A nanobody against a Bacillota thioredoxin family protein

The starting design is a 125-residue nanobody (VHH), and its target is a thioredoxin family protein from Bacillota, possibly a single domain of it. All structures here are computed, so read every effect on binding as a prediction, not a measurement. Residues are numbered sequentially along each chain, without an antibody numbering scheme.

Target sequence: MKEITYFYLKGCPYCRKADVLIERLIGENPHFADIPITKIEESENPEIAESYDYYYVPCLWIGQEKLHEGAPTKEQMRKALERALEE

Starting design: DVQLVESGGGSVQAGGSLRLSCAASGKVFRLYIMGWFRQAPGKEREGVAAGYRKFPDTYYADSVKGRFTVSLDNAENTVYLQMNSLKPEDTALYYCAAGTILSYDILEPYVYDYWGQGTQVTVSS

Modelled complex:
Amino acid sequence: MKEITYFYLKGCPYCRKADVLIERLIGENPHFADIPITKIEESENPEIAESYDYYYVPCLWIGQEKLHEGAPTKEQMRKALERALEE
Amino acid sequence: DVQLVESGGGSVQAGGSLRLSCAASGKVFRLYIMGWFRQAPGKEREGVAAGYRKFPDTYYADSVKGRFTVSLDNAENTVYLQMNSLKPEDTALYYCAAGTILSYDILEPYVYDYWGQGTQVTVSS
């Protein structure tokens, strides 16, 4: 399984929504709990954040493959978690 | 640092439209909020419209809702103000502003760190 890199900003309501949706999805499918998710607060890590090609948070990546950028839906978060379980 | 350069001001008759632009240059990565303020002679500077660089939320003064639209072009580091249905009371010096701290009071001048020189908008009756 693959590691997800998750860029967020403290105080961002869409990042809070993404967190809630991921928790719900883990409750529905416990295999999602096995996915390593590294959360990076972009204002505290500007050099790391600048090395990725995105504008909006929340933003989710596997390596340099962008999984999601911006306001999330449950389906978008499910697809990101499923992508991390593939192969 | 950051420089903000406004353009697009001018004179127009009531009911007309203008589009203001503000190009940001320098260390723009740290700009989290951008907005437009205005000041008429003898009045305090007031927030007009503002938004976030990192998510699409925008806010407007009640006096301009439905007439003005703020938008951000992150690829060009430019914020726009589309002003429609202009009224004589919209006459003011319009300022672009940018801030480095994420805040919810983005129509308030005190949360902004960088300011442009201003561009004049004059609306005749």

The nanobody sits on several target loops and the neighbouring ends of helices. In CDR1, F29 rests against the target's P46 and E50, and Y32 against its L9 and S43. In CDR2, K54 lies along the target's L9 and E42, forms a salt bridge with E42, and hydrogen-bonds to the backbone of target Y55, while its own backbone pairs with that of target V57. The binder's F55 covers target C12, P13 and Y14, and its D57 touches and hydrogen-bonds to that same Y14. Framework residue N74 leans on target Y55. In CDR3, L102 meets target G11, whose backbone also takes a hydrogen bond from the binder's Y104.

Each round mutates the working design, meaning the best so far, and is compared with it. Mutations always name binder residues.

Round 1. For R53Y, the model expects binding to fall. R53, in CDR2, only grazes the target's Y55 and Y56, yet with tyrosine there the nanobody has no reliable placement. Such light contact does not explain the loss, though arginine's charge or flexibility may support the loop. The starting design remains the working design.

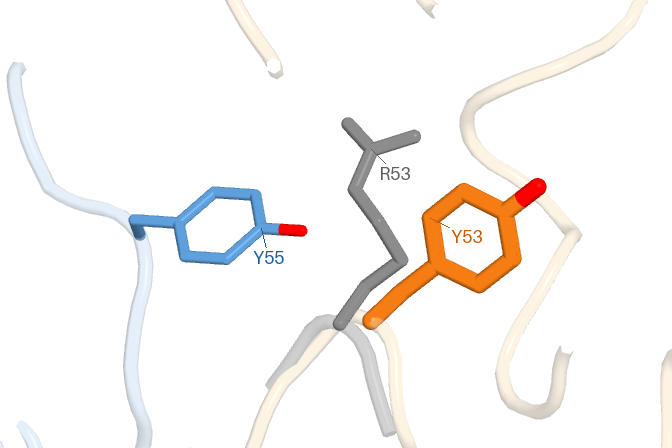
R53Y near target Y55, with the old side chain in gray, the new one in orange and the target in blue. Dashes in these pictures mark polar contacts in a single prediction; the text follows the consensus of the predictions, so the two can differ.

Round 2. With F55V+L102I in place, predicted binding falls. The pair removes the CDR2 ring covering target C12, P13 and Y14, and reshapes the CDR3 side chain against target G11. No trustworthy complex emerges. Both replacements are hydrophobic but branch close to the backbone, and either could spoil the fit. Neither is kept.

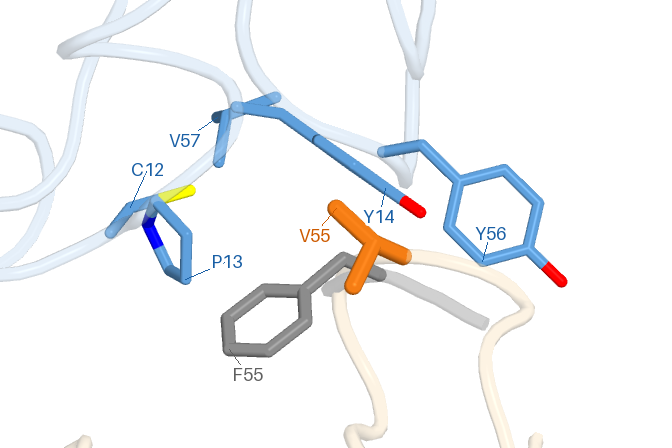
F55V with target C12, P13, Y14, Y56 and V57.

Round 3. Should L102W be made, recognition of the target is predicted to deteriorate. Leucine lies against target G11, which has no side chain and so lets a neighbour approach the backbone closely. With tryptophan the model cannot settle on a binding mode, perhaps because a large, rigid ring fits that space poorly. L102 stays.

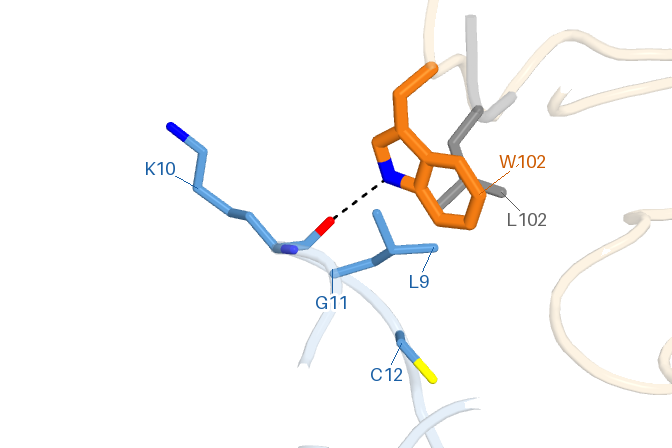
L102W with target L9, K10, G11 and C12.

Round 4. For F55V alone, the model expects weaker binding. The placement again becomes uncertain, so this mutation is harmful even without L102I. Phenylalanine offers a broad, flat face to target C12, P13 and Y14, and proline and tyrosine are both good partners for an aromatic ring. Valine is probably too short to span them, and F55 stays.

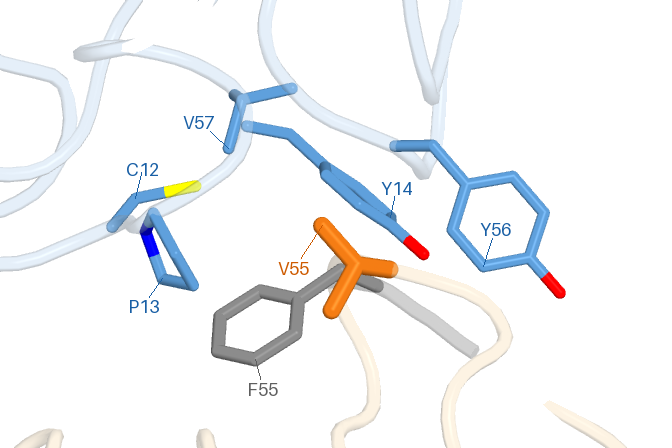
F55V beside target C12, P13, Y14, Y56 and V57.

Round 5. With F29L+D57T in place, computed binding drops. CDR1 gives up the ring lying on target P46 and E50, while CDR2 gives up the carboxylate that hydrogen-bonds to target Y14. The variant has no dependable pose, and the loss cannot be assigned to either mutation. Both are set aside.

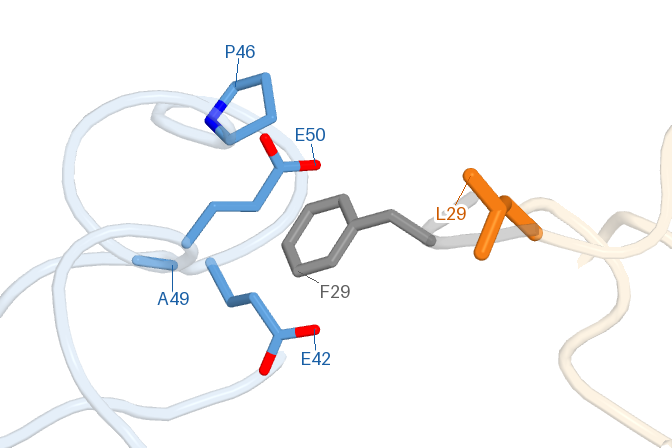
F29L with target E42, P46, A49 and E50.

Round 6. Should Y52F be made, recognition is predicted to improve. This CDR2 position has no lasting contact with the target as either tyrosine or phenylalanine, so contacts do not explain the gain. Removing the hydroxyl might help the loop settle into its binding shape. Y52F enters the working design.

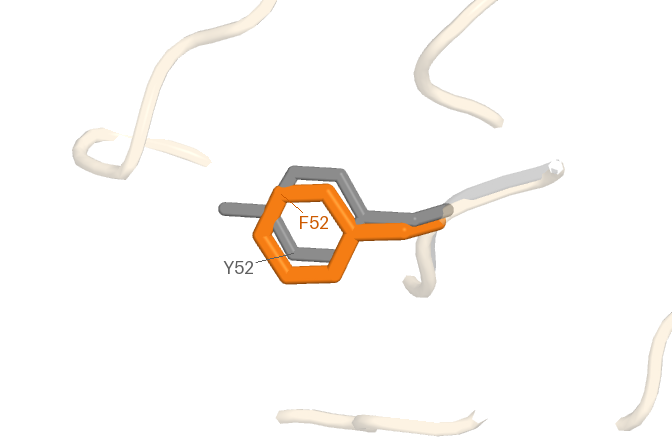
Y52F, with no target residue close enough to be drawn.

Round 7. For Y104F, the model expects binding to hold. Losing the hydroxyl costs this CDR3 residue its hydrogen bond to the backbone of target G11, but the ring now rests on target P13. The binder's P56 also gains contact with target Y56. The new packing seems to offset the lost bond, and with no net gain the working design keeps Y104.

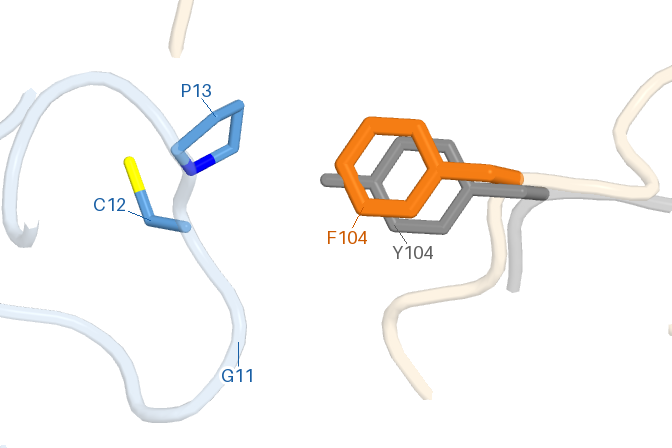
Y104F with target G11, C12 and P13.

Round 8. With Y32K+Y104F in place, predicted binding rises. In CDR1, lysine keeps tyrosine's contact with target L9, gives up target S43, and forms a salt bridge with target E42. F104 again rests on target P13, while the binder's K54 and P56 gain packing against target V57 and Y56, respectively. Because Y104F alone was neutral, Y32K is the likely source of the gain, although the two may cooperate. Lysine suits this spot because its carbon chain can lie along a leucine while its charged tip reaches a glutamate. Both mutations join Y52F in the working design.

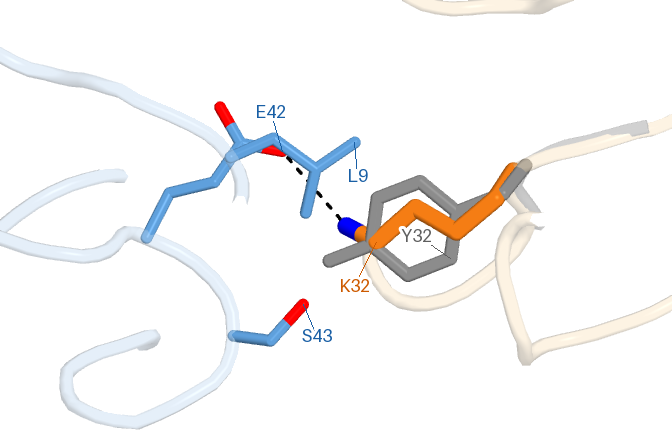
Y32K with target L9, E42 and S43.

Round 9. Should R53Q be made, recognition is expected to deteriorate. Glutamine brushes the target's Y55 and Y56 much as arginine does, but over in CDR1, F29 loses the contact it now has with target A49. That suggests a small shift in how the nanobody sits. Neither tyrosine nor glutamine has matched arginine, whose contribution may be indirect. R53 stays.

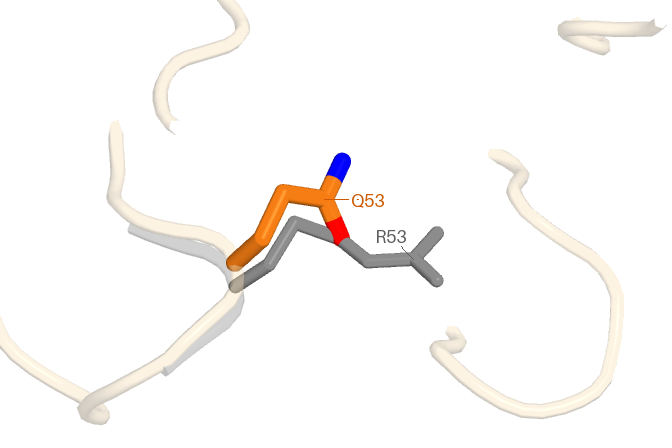
R53Q, with no target residue near enough to be drawn.

Round 10. For R53Y+F104R, the model expects binding to fall sharply. No credible pose remains. R53Y has already done harm alone, and F104R puts a charged group where a ring lay on the nonpolar target P13. That looks like a poor match, but its share of the loss is unknown. The working design is unchanged.

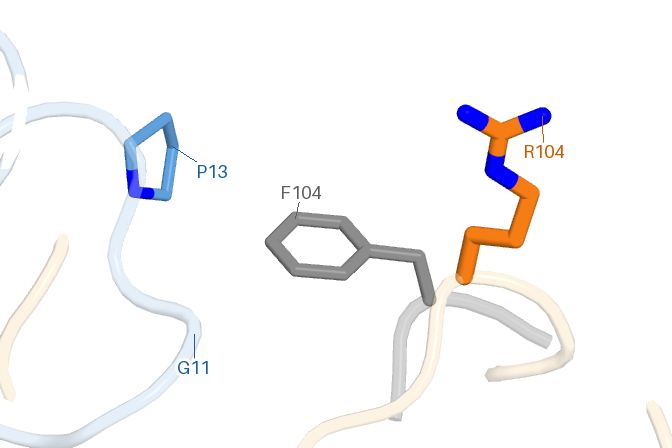
F104R laid onto the earlier design's pose, with target G11 and P13.

Round 11. With R30L+F55G in place, predicted binding falls steeply. R30, in CDR1, only skims target P46, whereas F55 at this stage lies against target C12 and Y14. The model cannot place the variant with confidence. Glycine removes the whole side chain and loosens the backbone, making it the likelier cause given round 4, though R30L is not tested separately. Neither is kept.

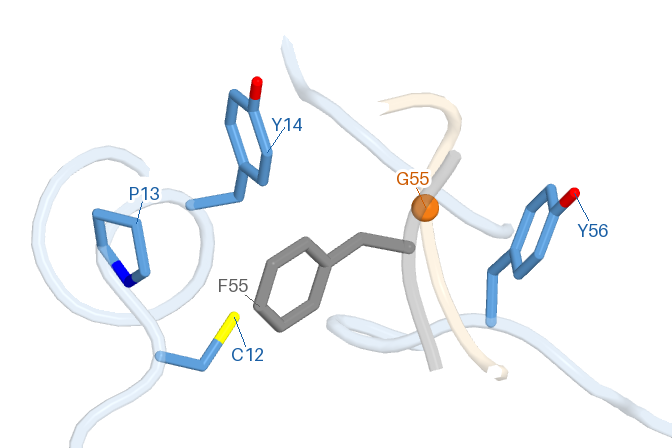
F55G laid onto the earlier design's pose, with target C12, P13, Y14 and Y56.

Round 12. Should K32Y+F55Y be made, recognition is predicted to deteriorate greatly. Restoring tyrosine at binder position 32 removes its salt bridge to target E42, and F55Y adds a hydroxyl to the ring against target C12 and Y14. The complex no longer has a well-defined arrangement. Either change could contribute, and the working design keeps K32 and F55.

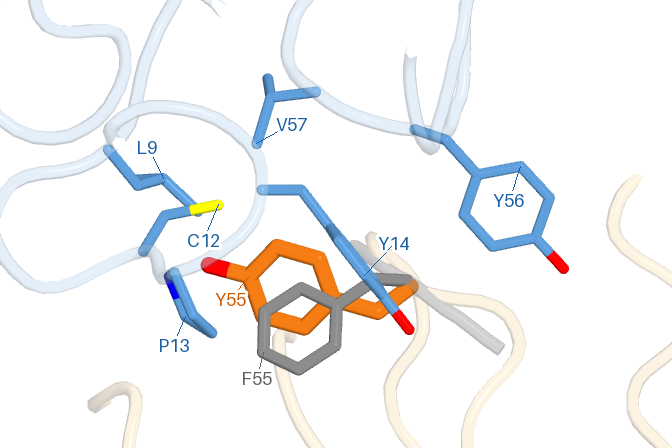
F55Y with target L9, C12, P13, Y14, Y56 and V57.

Round 13. For F29Y, the model expects a large fall in binding. F29 lies on the target helix carrying P46, A49 and E50, and one added hydroxyl is enough to leave the pose in doubt. The hydroxyl may crowd the helix or be buried without a hydrogen-bond partner. F29 stays.

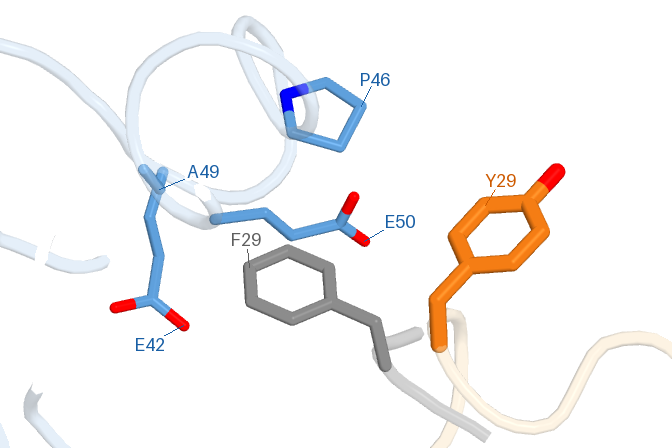
F29Y with target E42, P46, A49 and E50.

Round 14. With L102Q in place, computed binding drops a long way. In the working design, L102 nestles against target L9, G11 and C12. Glutamine is similar in size but brings a polar amide to this largely nonpolar patch, where shedding its water is probably costly. The model finds no convincing pose, and the mutation is dropped.

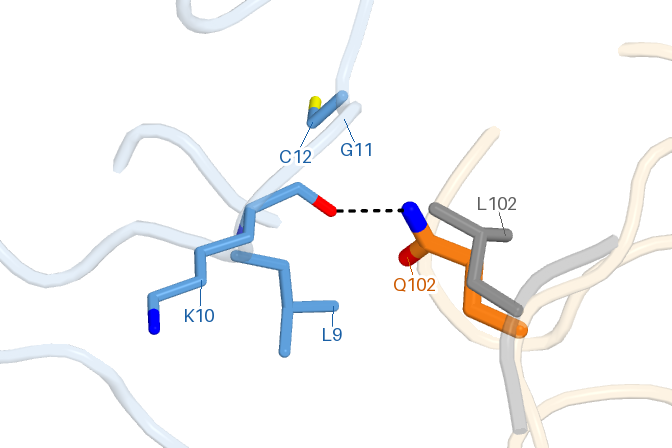
L102Q with target L9, K10, G11 and C12.

Round 15. Should L102I be made, recognition is expected to deteriorate markedly. Isoleucine has leucine's size and hydrophobicity, yet leaves no reliable pose in which to meet target L9, G11 and C12. Taken with tryptophan and glutamine, this suggests that the site needs leucine's particular shape, branched one carbon further from the backbone than isoleucine. L102 is retained.

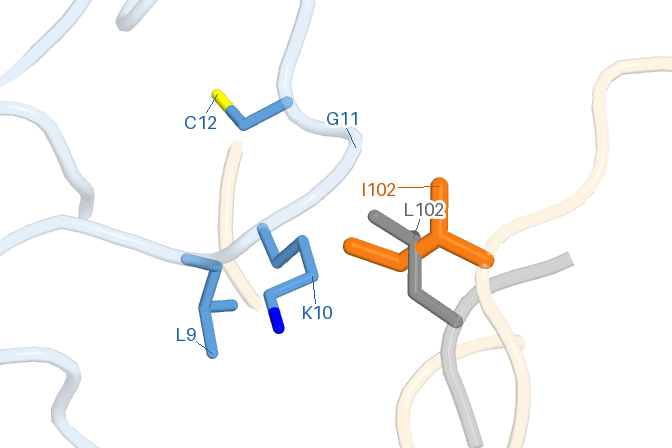
L102I with target L9, K10, G11 and C12.

Round 16. For I101T, the model expects binding to rise. Neither isoleucine nor threonine makes steady contact with the target from this CDR3 position, so the reason is not visible at the interface. A smaller, more polar residue may help the loop present its neighbour, L102. I101T is carried into the working design.

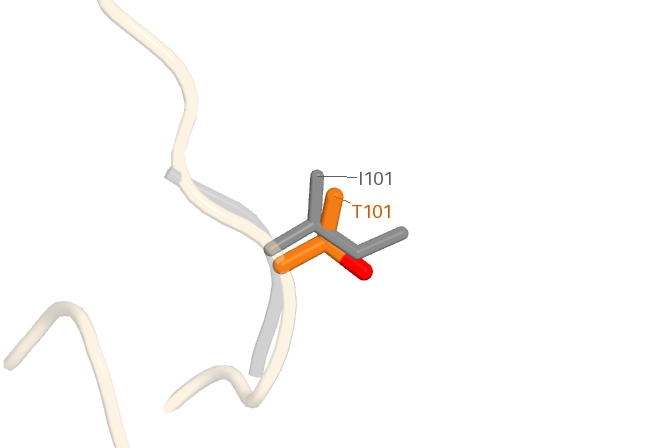
I101T, with no target residue close enough to be drawn.

Round 17. With F29L+P56I in place, predicted binding falls heavily. The pair takes away the aromatic ring on target P46, A49 and E50, along with the proline that touches target Y56 and stiffens CDR2. The placement becomes unreliable. F29L has now appeared in two losing pairs but never alone, so the blame cannot be divided. Neither is kept.

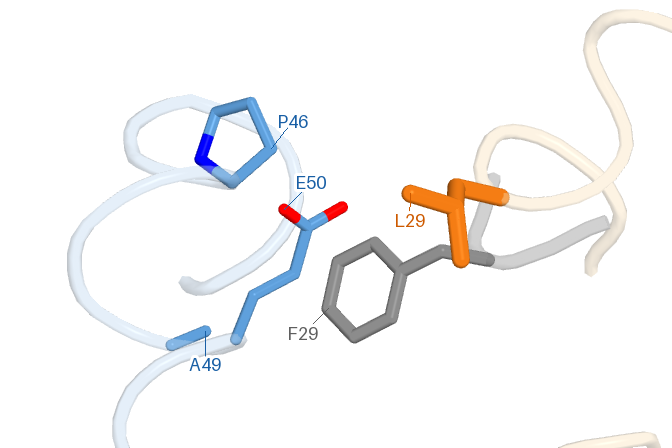
F29L with target P46, A49 and E50.

Round 18. Should K32Y+F55Y be made now that T101 is present, recognition is again predicted to deteriorate greatly. This time a pose survives. The binder's Y32 touches target L9 and S43 but has no salt bridge to target E42, and the binder's Y55 covers target C12, P13 and Y14 just as phenylalanine does. Elsewhere, F29 loses target A49, and L102 trades target L9 for C12. The missing salt bridge is a plausible cause, consistent with round 8, but the added hydroxyl may also cost something. The working design stands.

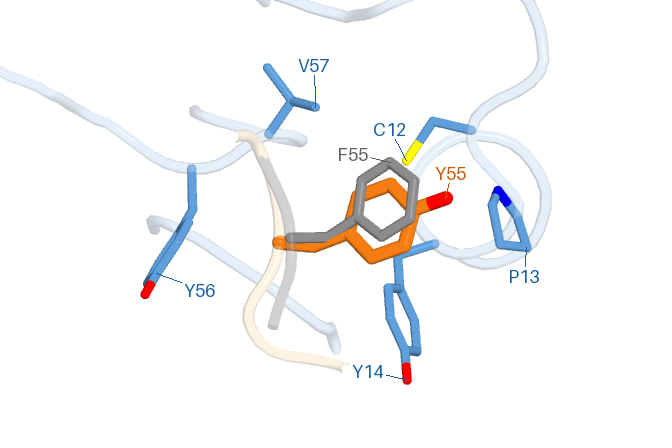
F55Y with target C12, P13, Y14, Y56 and V57.

Round 19. For R30M+F55Q, the model expects much weaker binding. R30 has no steady target contact in the working design, while F55 covers target C12, P13 and Y14. The variant cannot be placed with any assurance. Trading the nonpolar ring for a flexible amide is the more likely culprit, though this pair does not isolate it. Both mutations are discarded.

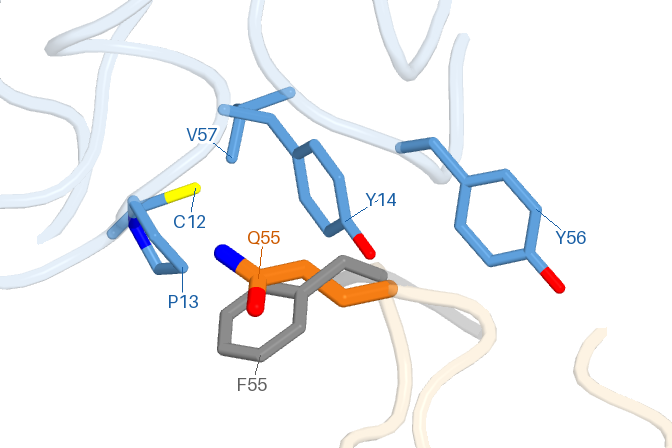
F55Q laid onto the earlier design's pose, with target C12, P13, Y14, Y56 and V57.

The best design overall is the one from round 16, carrying Y32K+Y52F+I101T+Y104F. It is predicted to bind far better than the starting design, although confidence in its modelled interface is only moderate.

Final design: DVQLVESGGGSVQAGGSLRLSCAASGKVFRLKIMGWFRQAPGKEREGVAAGFRKFPDTYYADSVKGRFTVSLDNAENTVYLQMNSLKPEDTALYYCAAGTTLSFDILEPYVYDYWGQGTQVTVSS

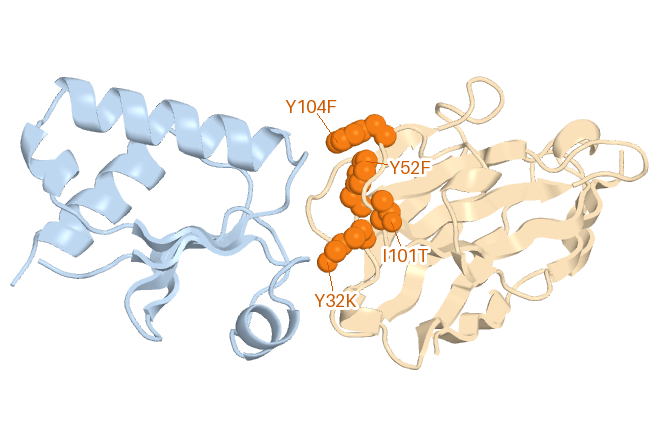
The whole final complex, with the target in pale blue, the binder in pale orange and the side chains that differ from the start as orange spheres.

The predictions favor a binder that combines positive charge at target E42 with closely fitted nonpolar side chains around it. Lysines at binder positions 32 and 54 both lie along target L9 and pair with E42. Position 29 favors phenylalanine on the target's P46, A49 and E50, position 55 favors phenylalanine across its C12, P13 and Y14, and position 102 favors leucine against its L9 and G11.

Other contacts complete the modelled interface: K54 bonds to the backbone of target Y55 and V57, P56 meets target Y56, D57 hydrogen-bonds to target Y14, and N74 rests on target Y55. None of these binder residues is mutated alone, so their individual worth is uncertain. Position 104 accepts tyrosine or phenylalanine, and the latter's contact with target P13 is not among those of the final interface. Away from firm contact, the predictions favor F52, T101 and the original R53, probably for their effects on the loops.

The predictions argue against shrinking F55, adding a hydroxyl to F29, replacing R53 with tyrosine or glutamine, or making L102 bulkier, polar or differently branched. At the fitted positions, even a substitution that looks conservative can bring a large predicted loss of binding.